# Binding Around a Tryptophan: Nanobody Substitutions Against an RNase P Protein

At the centre of this site is a tryptophan on a strand of the target, a broad aromatic surface that the binder has to fit closely. The target is the ribonuclease P protein component from a member of the Parcubacteria group; in bacteria, this protein helps an RNA enzyme trim precursor tRNAs. All the structures and outcomes here are computed; none has been measured.

Target sequence: MLNAINRLTKKRDIQAVFKKGRWQDAPFLTIKFLLSQGHASRFCFSISNKVSKLAIKRNLIKRRLRHAIRELLPQIKIGYDVVAIVKPEIIKASYQEIEQALEQALRQAGLLSC

Starting nanobody: QVQLQESGGGLVQAGGSLRLSCAASGTTISDYAGGWYRQAPGKEREFVAAISEGGGTNYADSVKGRFTISRDNAKNTVYLQMNSLKPEDTAVYYCAVVKFDEEDLTPTPYWGQGTQVTVSS

Computed backbone of the complex, before any changes:
Amino acid sequence: MLNAINRLTKKRDIQAVFKKGRWQDAPFLTIKFLLSQGHASRFCFSISNKVSKLAIKRNLIKRRLRHAIRELLPQIKIGYDVVAIVKPEIIKASYQEIEQALEQALRQAGLLSC
Amino acid sequence: QVQLQESGGGLVQAGGSLRLSCAASGTTISDYAGGWYRQAPGKEREFVAAISEGGGTNYADSVKGRFTISRDNAKNTVYLQMNSLKPEDTAVYYCAVVKFDEEDLTPTPYWGQGTQVTVSS
């Protein structure tokens, strides 16, 4: 479960990410991201019905993404708002592939401290 | 019906420069994100550079400081300036533009046909 301080939830903040932010493509997902004034990085996951019409499958994908972010948090720079937009191909991906894709997106976007 | 045409590729000596152009037709791409990708023989297509609708950019580590992505919305065109070229930059370069759905954010990509860049030692 992702802690509340790491959740991006307000529509105004999500809209700012799309208006002012940058983008990075990756396998299974795309991220839009913006340096905010907050102290913690915050994440929003967009999983449309085009990915799966089954709510059970969409919820599983969301849980896997949240878990992957939680594992990566020690490496993630603070102060970013991130919207992760899931591609339909994610249905066939393993958890390991999802975590690797998310790490790749964050690294290429310059959001990892490593 | 979005169509992309790349141009500006060719043969160049290591250390040289090329400027790739990606002209779009069938729509105005000011609302689209842009990107450049490349594919060497026997390899998967890889990310090179991205430019957002608002102009923010990011790059693959292998090209940072050497390549610059830009856009000219009045000309409906995305560019890639490639400097200090190396033999490992040899690939077919593909332009892409992506429209994010206004309601569910689903990305719809459109791809060009590609332009060959060959860097000789």

Residues are numbered sequentially along each chain. The tryptophan is the target's W23. In the starting model, binder residues A33, A50, V98 and F100 rest against it, while the backbones of G34 and I51 hydrogen-bond to it. Around it lie the target's acidic D25, basic K32 and K87, and greasy F18 and I85. At each step, ask what the old side chain was doing, and what the new one can do in its place.

## A33I with G34I

The first step changes two neighbours in CDR1. A33 lies against the target's W23, and G34 offers a backbone hydrogen bond to the same residue. Both become isoleucine, which is much bulkier.

The pair is predicted to diminish binding severely, so the starting design stays the best design so far. The model finds no dependable pose, hence no new contacts to read. Probably there is too little room for two branched side chains beside the tryptophan, though the step cannot say which one matters more.

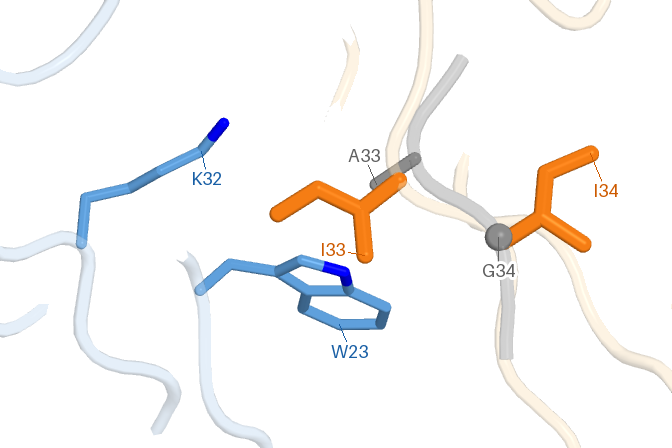
A33I and G34I laid onto the earlier design's pose, with the old side chains in gray, the new ones in orange, and the target's W23 and K32 in blue. Here and below, any dashes link polar atoms that lie close in one sampled model; the text follows the consensus of the predictions, so the two can differ.

## E102S with P109R

Now to CDR3. Neither E102 nor P109 has a steady contact with the target. E102S removes a negative charge; P109R adds a long, positive side chain.

By the model, this version is more likely to bind, and both substitutions are carried forward. R109 forms a salt bridge with the target's D25 and a hydrogen bond to T30, although it also sits near the like-charged K87. S102 rests on F18, and the binder's Y37 gains a hydrogen bond to D25. V98 loses its contact with W23. The opposite charges of R109 and D25 are a likely source of the gain, but the two substitutions were never separated.

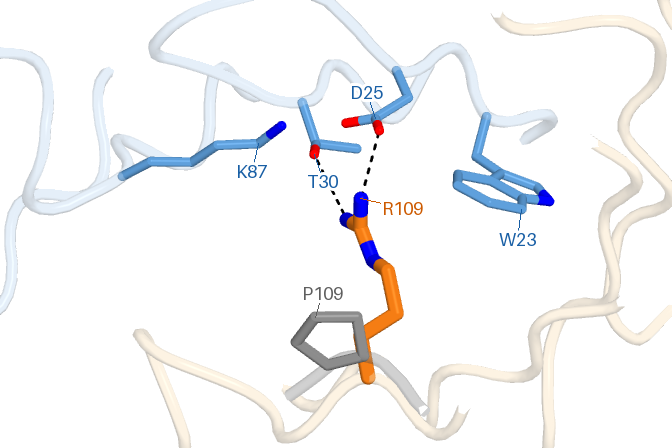
P109R in close-up, with the target's W23, D25, T30 and K87.

## S30R

S30, in CDR1, has no steady contact with the target. S30R replaces a small polar side chain with a long, charged one.

The prediction barely moves, and S30 is kept. R30 finds no steady target contact either, so its charge probably has nothing to work on here.

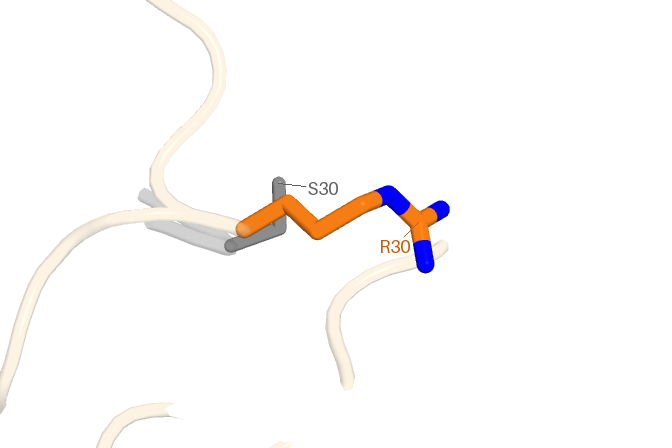
S30R in close-up, with no target residue near enough to be drawn.

## G34R with G35T

Back to CDR1. G34 still gives its backbone hydrogen bond to W23, and G35 touches that tryptophan only lightly. G34R brings in size and charge, G35T a modest branched side chain.

The modelled interaction gets far weaker, and neither substitution is kept. Once more the model offers no pose worth trusting. Added bulk beside W23 is the plausible culprit, with the blame unassigned between the two positions.

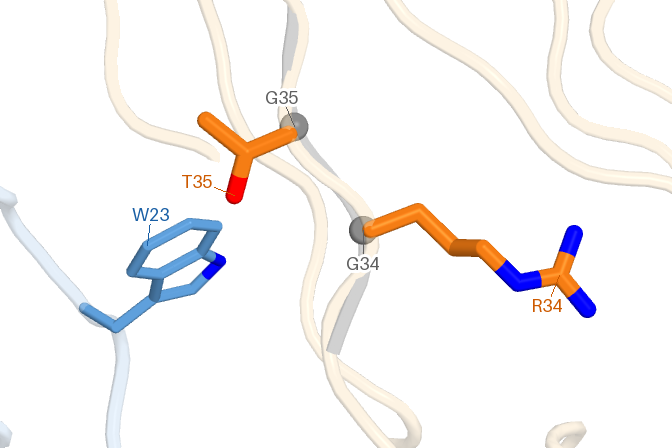
G34R and G35T laid onto the earlier design's pose, beside the target's W23.

## F100L with E103G

F100, in CDR3, reaches four target residues at once: W23, T30, K32 and I85. E103 makes only slight contact with K11. F100L keeps the side chain greasy but removes its aromatic ring; E103G removes a side chain altogether.

Together they are predicted to diminish binding by a wide margin, so F100 and E103 remain. Curiously, L100 still meets the same four residues, and V98 regains W23, while G103 has no steady contact. The contact list therefore doesn't explain the size of the drop. Loss of the aromatic ring may contribute, but this pair cannot prove it.

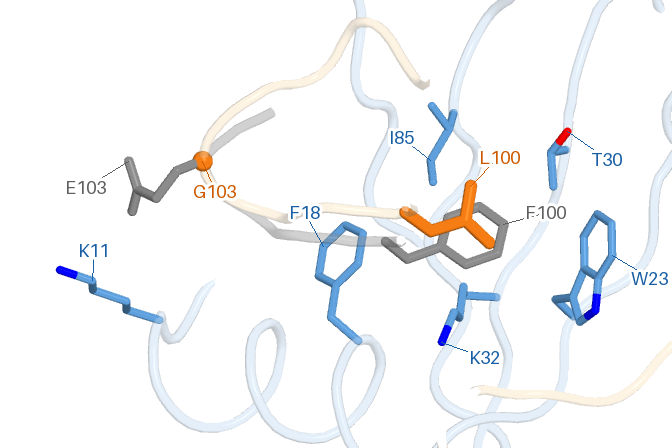
F100L and E103G in close-up, with the target's K11, F18, W23, T30, K32 and I85.

## G56F with S102F

This step puts two phenylalanines into the best design so far. G56, in CDR2, grazes the target's R22; S102, in CDR3, rests on F18.

The result is less likely to bind, by the model, and both positions revert. Yet the contacts multiply: F56 covers R22, F102 spreads over K11, I14, Q15 and F18, and V98, F100 and P107 each pick up a neighbour. Nothing in that list accounts for the loss. More contact, evidently, need not mean a better prediction.

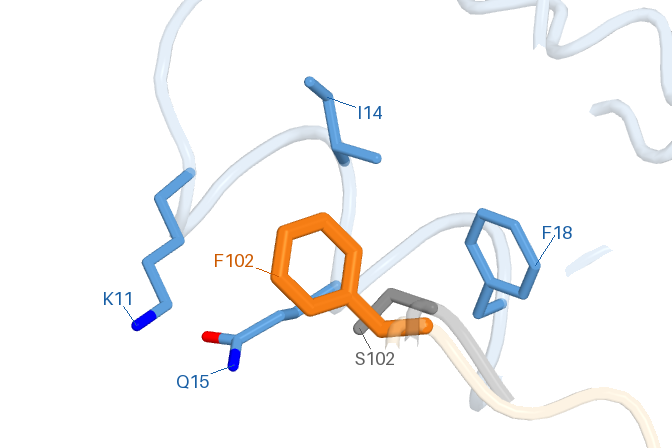
S102F in close-up, with the target's K11, I14, Q15 and F18.

## S52N with Y59H

Both residues are in CDR2. In the best design so far, S52 lightly touches K20, G21, R22 and W23, and Y59 just reaches the target's Q108. S52N lengthens a polar side chain, while Y59H exchanges one ring for another.

Here the modelled interaction gets stronger, and both substitutions are carried forward. N52's side chain hydrogen-bonds to the backbone of K20 and G21 and lies against G21. F47 also gains contact with W23, whereas H59 has no steady target contact. The longer amide side chain probably helps, though Y59H came along and its share is unknown.

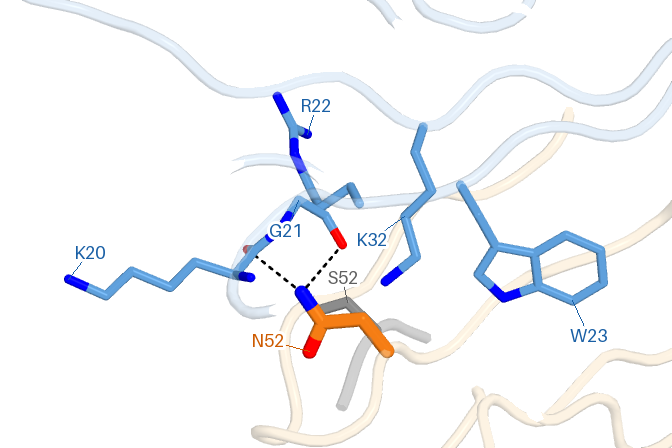
S52N in close-up, with the target's K20, G21, R22, W23 and K32.

## G56Q with T106P

G56 is still only grazing R22. T106, in CDR3, sits against the target's S48 and K50. G56Q adds a polar side chain, and T106P a rigid one.

The pair is predicted to diminish binding sharply, so neither is kept. The binder shifts in its pose: Q56 and P106 both lack steady contacts, F47 loses W23 and D25, and L105 loses S48. Proline's rigidity may disturb the loop, but G56Q could equally share the responsibility.

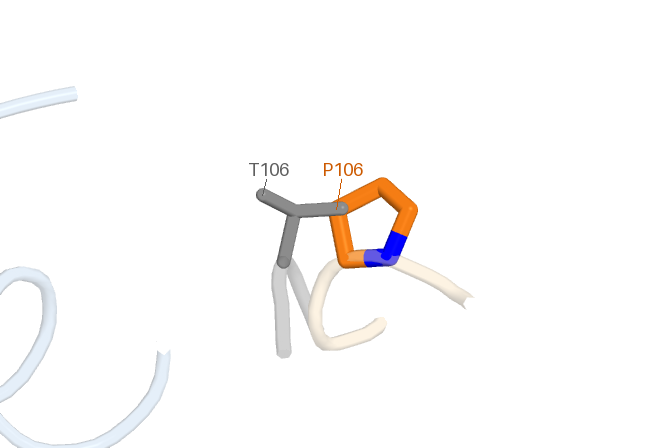
T106P with the old binder laid onto the new pose, and no target residue near enough to be drawn.

## N58P with T106S

N58, in CDR2, uses its side chain to hydrogen-bond both to the backbone of W23 and to Q24. T106 again covers S48 and K50. N58P swaps an amide for a rigid ring; T106S merely trims a methyl group.

By the model, this version is far less likely to bind, and the best design so far is unchanged. No reliable pose emerges. Proline has no side-chain amide to replace those hydrogen bonds, which is a reasonable explanation, if not one this pair can isolate.

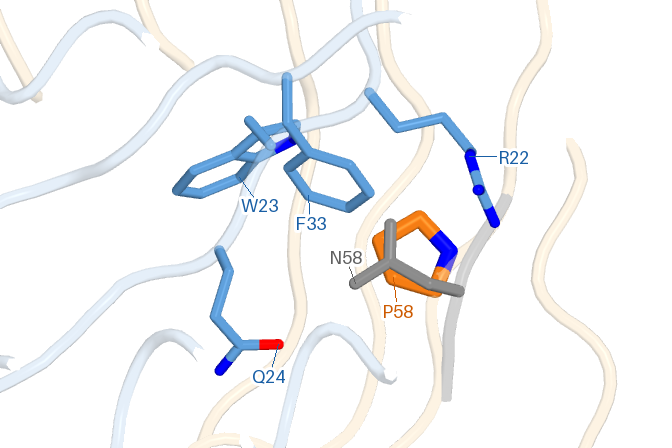
N58P laid onto the earlier design's pose, with the target's R22, W23, Q24 and F33.

## G34D

This substitution travels alone. G34 supplies its backbone hydrogen bond to W23, and G34D puts a short, negatively charged side chain there.

Binding is predicted to suffer heavily, and G34 stays. The model cannot place the variant with any assurance. With no partner to share the blame, the loss belongs to position 34 itself, probably because any side chain there crowds the tryptophan.

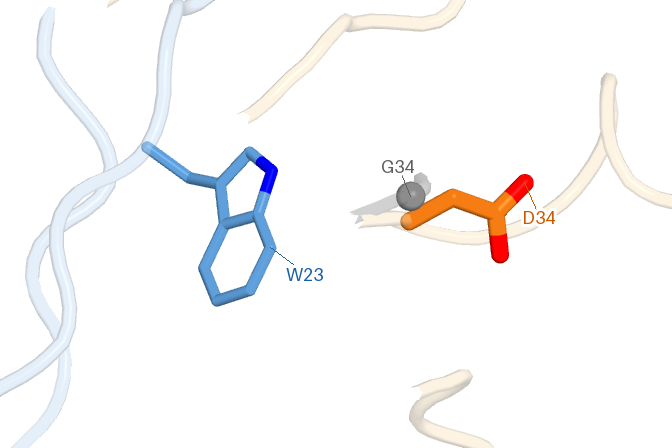
G34D laid onto the earlier design's pose, beside the target's W23.

## P107A

P107, in CDR3, brushes the target's I85. P107A exchanges a rigid ring for a small, greasy methyl group.

It is predicted to boost binding, and A107 is carried forward. A107 now rests firmly on I85, V98 returns to W23, S102 reaches Q15, and L105 meets F18. In exchange, L105 gives up S48 and T106 gives up K50. A likely reason is that the loop, freed of proline's rigidity, settles better against this greasy patch.

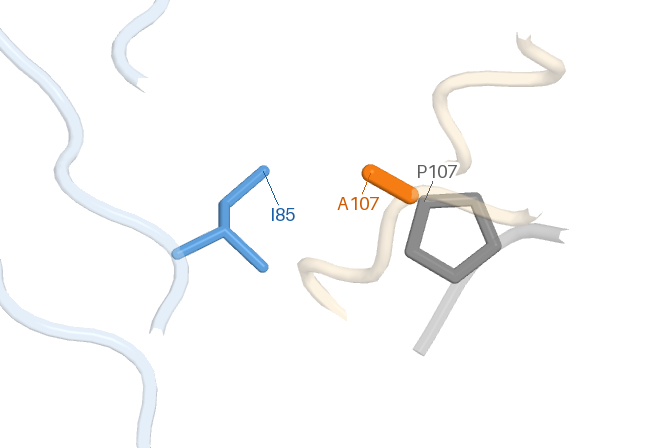
P107A in close-up, with the target's I85.

## G56D with F100P

G56 touches R22 faintly, while F100 now spans F18, W23, T30, K32 and I85. G56D introduces a negative charge near that arginine; F100P replaces the large aromatic side chain with a compact, rigid one.

The modelled interaction gets much weaker, and both residues are restored. No trustworthy pose survives. Proline cannot supply phenylalanine's broad aromatic surface, which probably outweighs any attraction between D56 and R22.

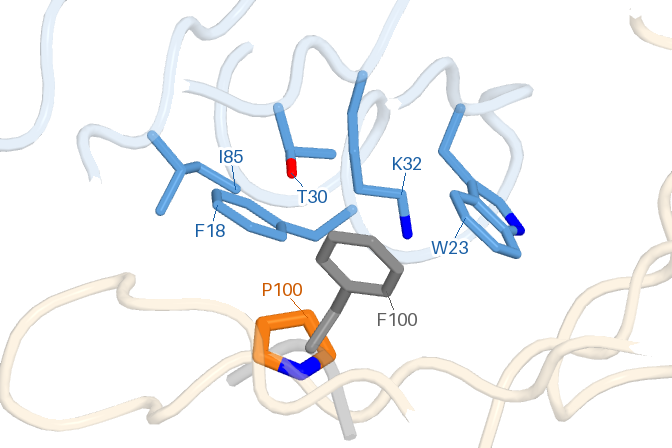
F100P in close-up, with the target's F18, W23, T30, K32 and I85.

## A33I with S102G

A33 lies against W23, and S102 contacts Q15 and F18. A33I enlarges the first side chain; S102G deletes the second.

This combination is far less likely to bind, by the model, and is set aside. Again there is no pose to rely on. Crowding at W23 is a fair suspicion, but the missing serine may matter too.

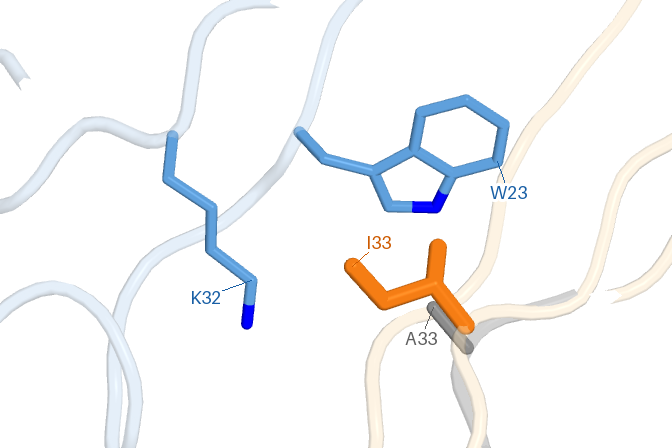
A33I laid onto the earlier design's pose, with the target's W23 and K32.

## T57D with A107G

T57, in CDR2, makes faint contact with R22, and A107 rests on I85. T57D adds a negative charge; A107G removes the methyl group.

The pair is predicted to diminish binding, so T57 and A107 stay. D57 touches R22 no more than threonine did, and G107 only skims I85. F47 loses W23 and D25, and N58 loses its hydrogen bond to the backbone of W23. The lost methyl plausibly weakens the greasy contact, without explaining everything.

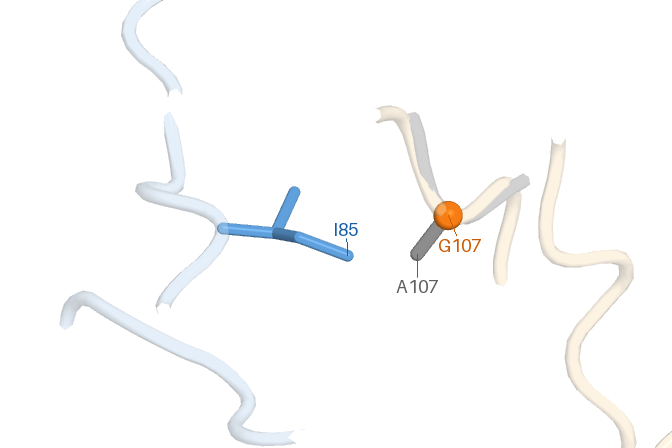
A107G in close-up, with the target's I85.

## N52H with V98E

N52 hydrogen-bonds to the backbone of K20 and G21, and V98 lies on W23. N52H puts a ring in place of the amide; V98E puts a negative charge in place of a greasy side chain.

Predicted binding drops steeply, and the best design so far holds. H52 keeps only the hydrogen bond to G21's backbone, E98 merely skims W23 and T30, and the backbone hydrogen bonds from G34 and I51 vanish. A charged group is probably a poor match for the tryptophan's face, though N52H also costs a contact.

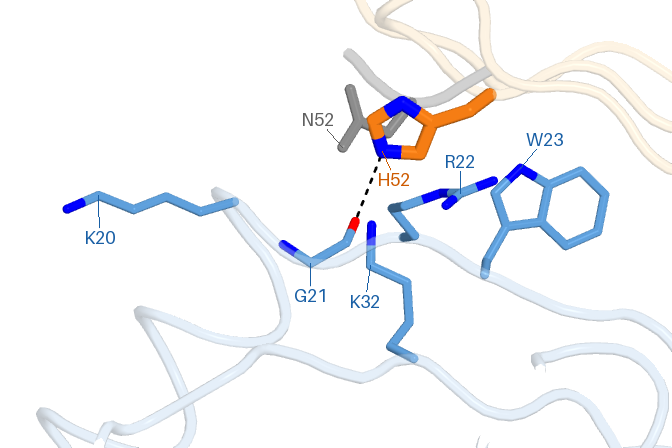
N52H in close-up, with the target's K20, G21, R22, W23 and K32.

## G35P with I51L

G35 touches W23 lightly, and I51 gives it a backbone hydrogen bond. G35P adds a rigid ring; I51L only rearranges a greasy side chain.

The model rates this pair far less likely to bind, and neither is kept. It yields no convincing pose. Proline's rigidity next to G34 is the likelier problem, but that remains a guess.

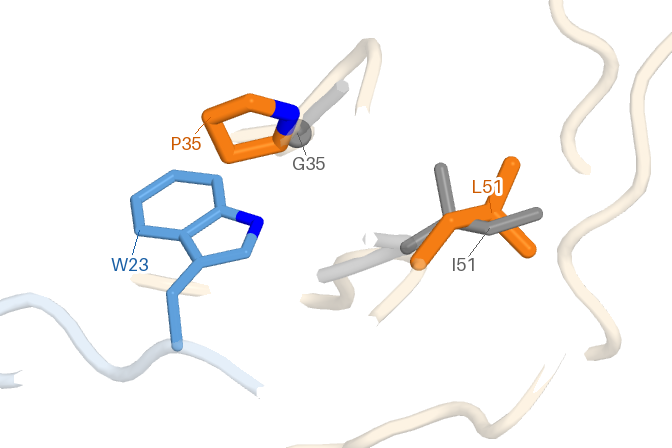
G35P and I51L laid onto the earlier design's pose, beside the target's W23.

## D101A

D101, in CDR3, makes slight contact with the target's F18. D101A removes its charge and leaves a methyl group.

Predicted binding is essentially level, and D101 is retained. A101 touches F18 just as slightly, so the charge was probably doing little here.

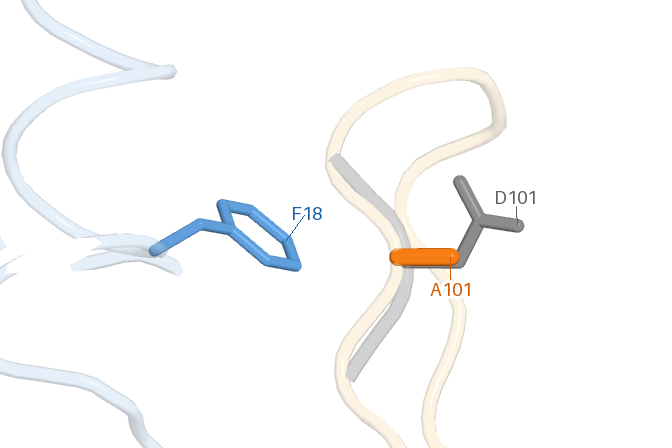
D101A in close-up, with the target's F18.

## F100L

F100L returns, this time by itself. F100 covers F18, W23, T30, K32 and I85, and leucine is greasy but not aromatic.

The substitution is predicted to diminish binding greatly, and F100 stays. No dependable pose remains. Since nothing else changed, the ring's size and aromatic character are the probable loss.

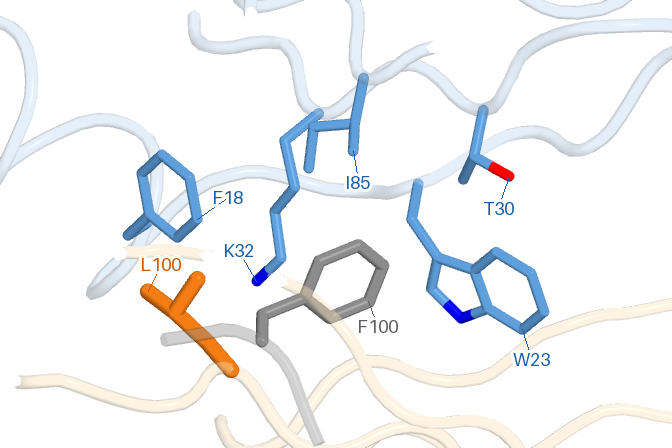
F100L laid onto the earlier design's pose, with the target's F18, W23, T30, K32 and I85.

## G34S with G35T

G34 gives W23 its backbone hydrogen bond, and G35 sits lightly beside it. G34S is about the gentlest polar addition available; G35T adds a little more bulk.

Even so, the modelled interaction gets far weaker, and both glycines remain. T35 now rests on W23, but S34 only grazes it and its backbone hydrogen bond is gone. F47 loses W23 and D25, and N52 loses K20. Small side chains still seem to be too much here.

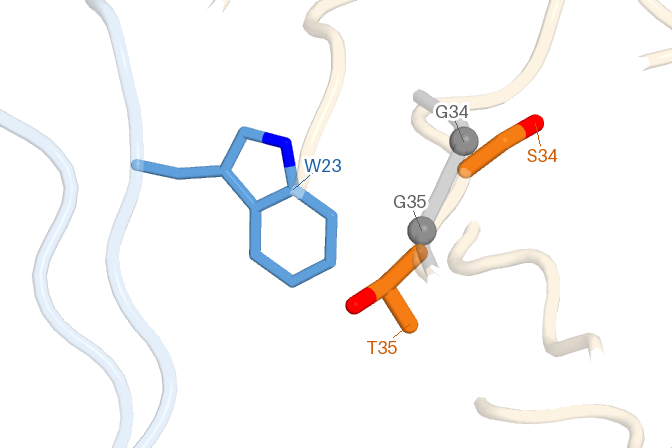
G34S and G35T in close-up, beside the target's W23.

## The design that emerges

The overall best is the starting nanobody with S52N, Y59H, E102S, P107A and P109R. By the model, it is far more likely to bind than the start, and its predicted interface is a confident one.

Final design: QVQLQESGGGLVQAGGSLRLSCAASGTTISDYAGGWYRQAPGKEREFVAAINEGGGTNHADSVKGRFTISRDNAKNTVYLQMNSLKPEDTAVYYCAVVKFDSEDLTATRYWGQGTQVTVSS

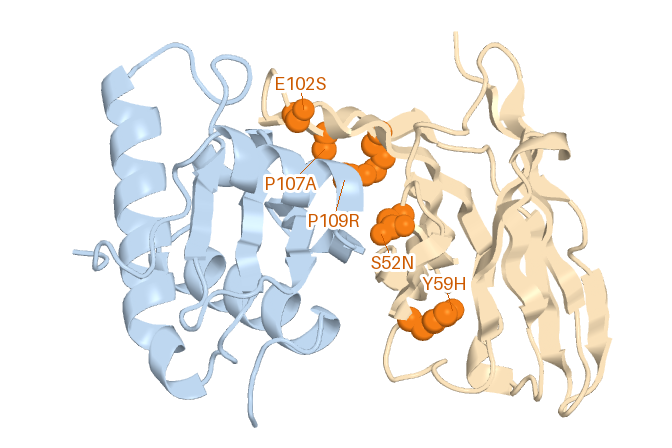
The whole final complex, with the target in pale blue, the binder in pale orange, and the side chains that differ from the start as orange spheres.

## What this target wants from a binder

The predictions favor a close fit around the target's W23. Position 34 should stay glycine: aspartate alone is enough for a large predicted loss, and isoleucine, arginine and serine fail in company. Glycine at 35 and alanine at 33 also look wise, although their replacements were only tried in pairs.

Position 100 wants phenylalanine, which bridges W23 and the greasy F18 and I85. Leucine fails there even alone, and proline fails alongside G56D. At 98, a greasy valine suits W23; glutamate fares badly, but together with N52H.

Around the edge, polar groups have their place. Asparagine at 52 and 58 hydrogen-bonds to the target's backbone, arginine at 109 pairs with D25, and E53 forms a salt bridge with K32, though E53 was never varied. The gains that came with N52 and R109 were each shared with another substitution.

At 107, small and greasy is best: alanine beats proline outright, and glycine loses ground in a pair. Serine at 102 is the safe choice, since phenylalanine and glycine both fall short in combinations. Positions 30 and 101 tolerate change but offer no gain in the substitutions tried.

So avoid side chains at 34, be wary of bulk at 33 and 35, and don't trade away the aromatic ring at 100. Be wary, too, of counting contacts: the two added phenylalanines made more of them, and the prediction still got worse.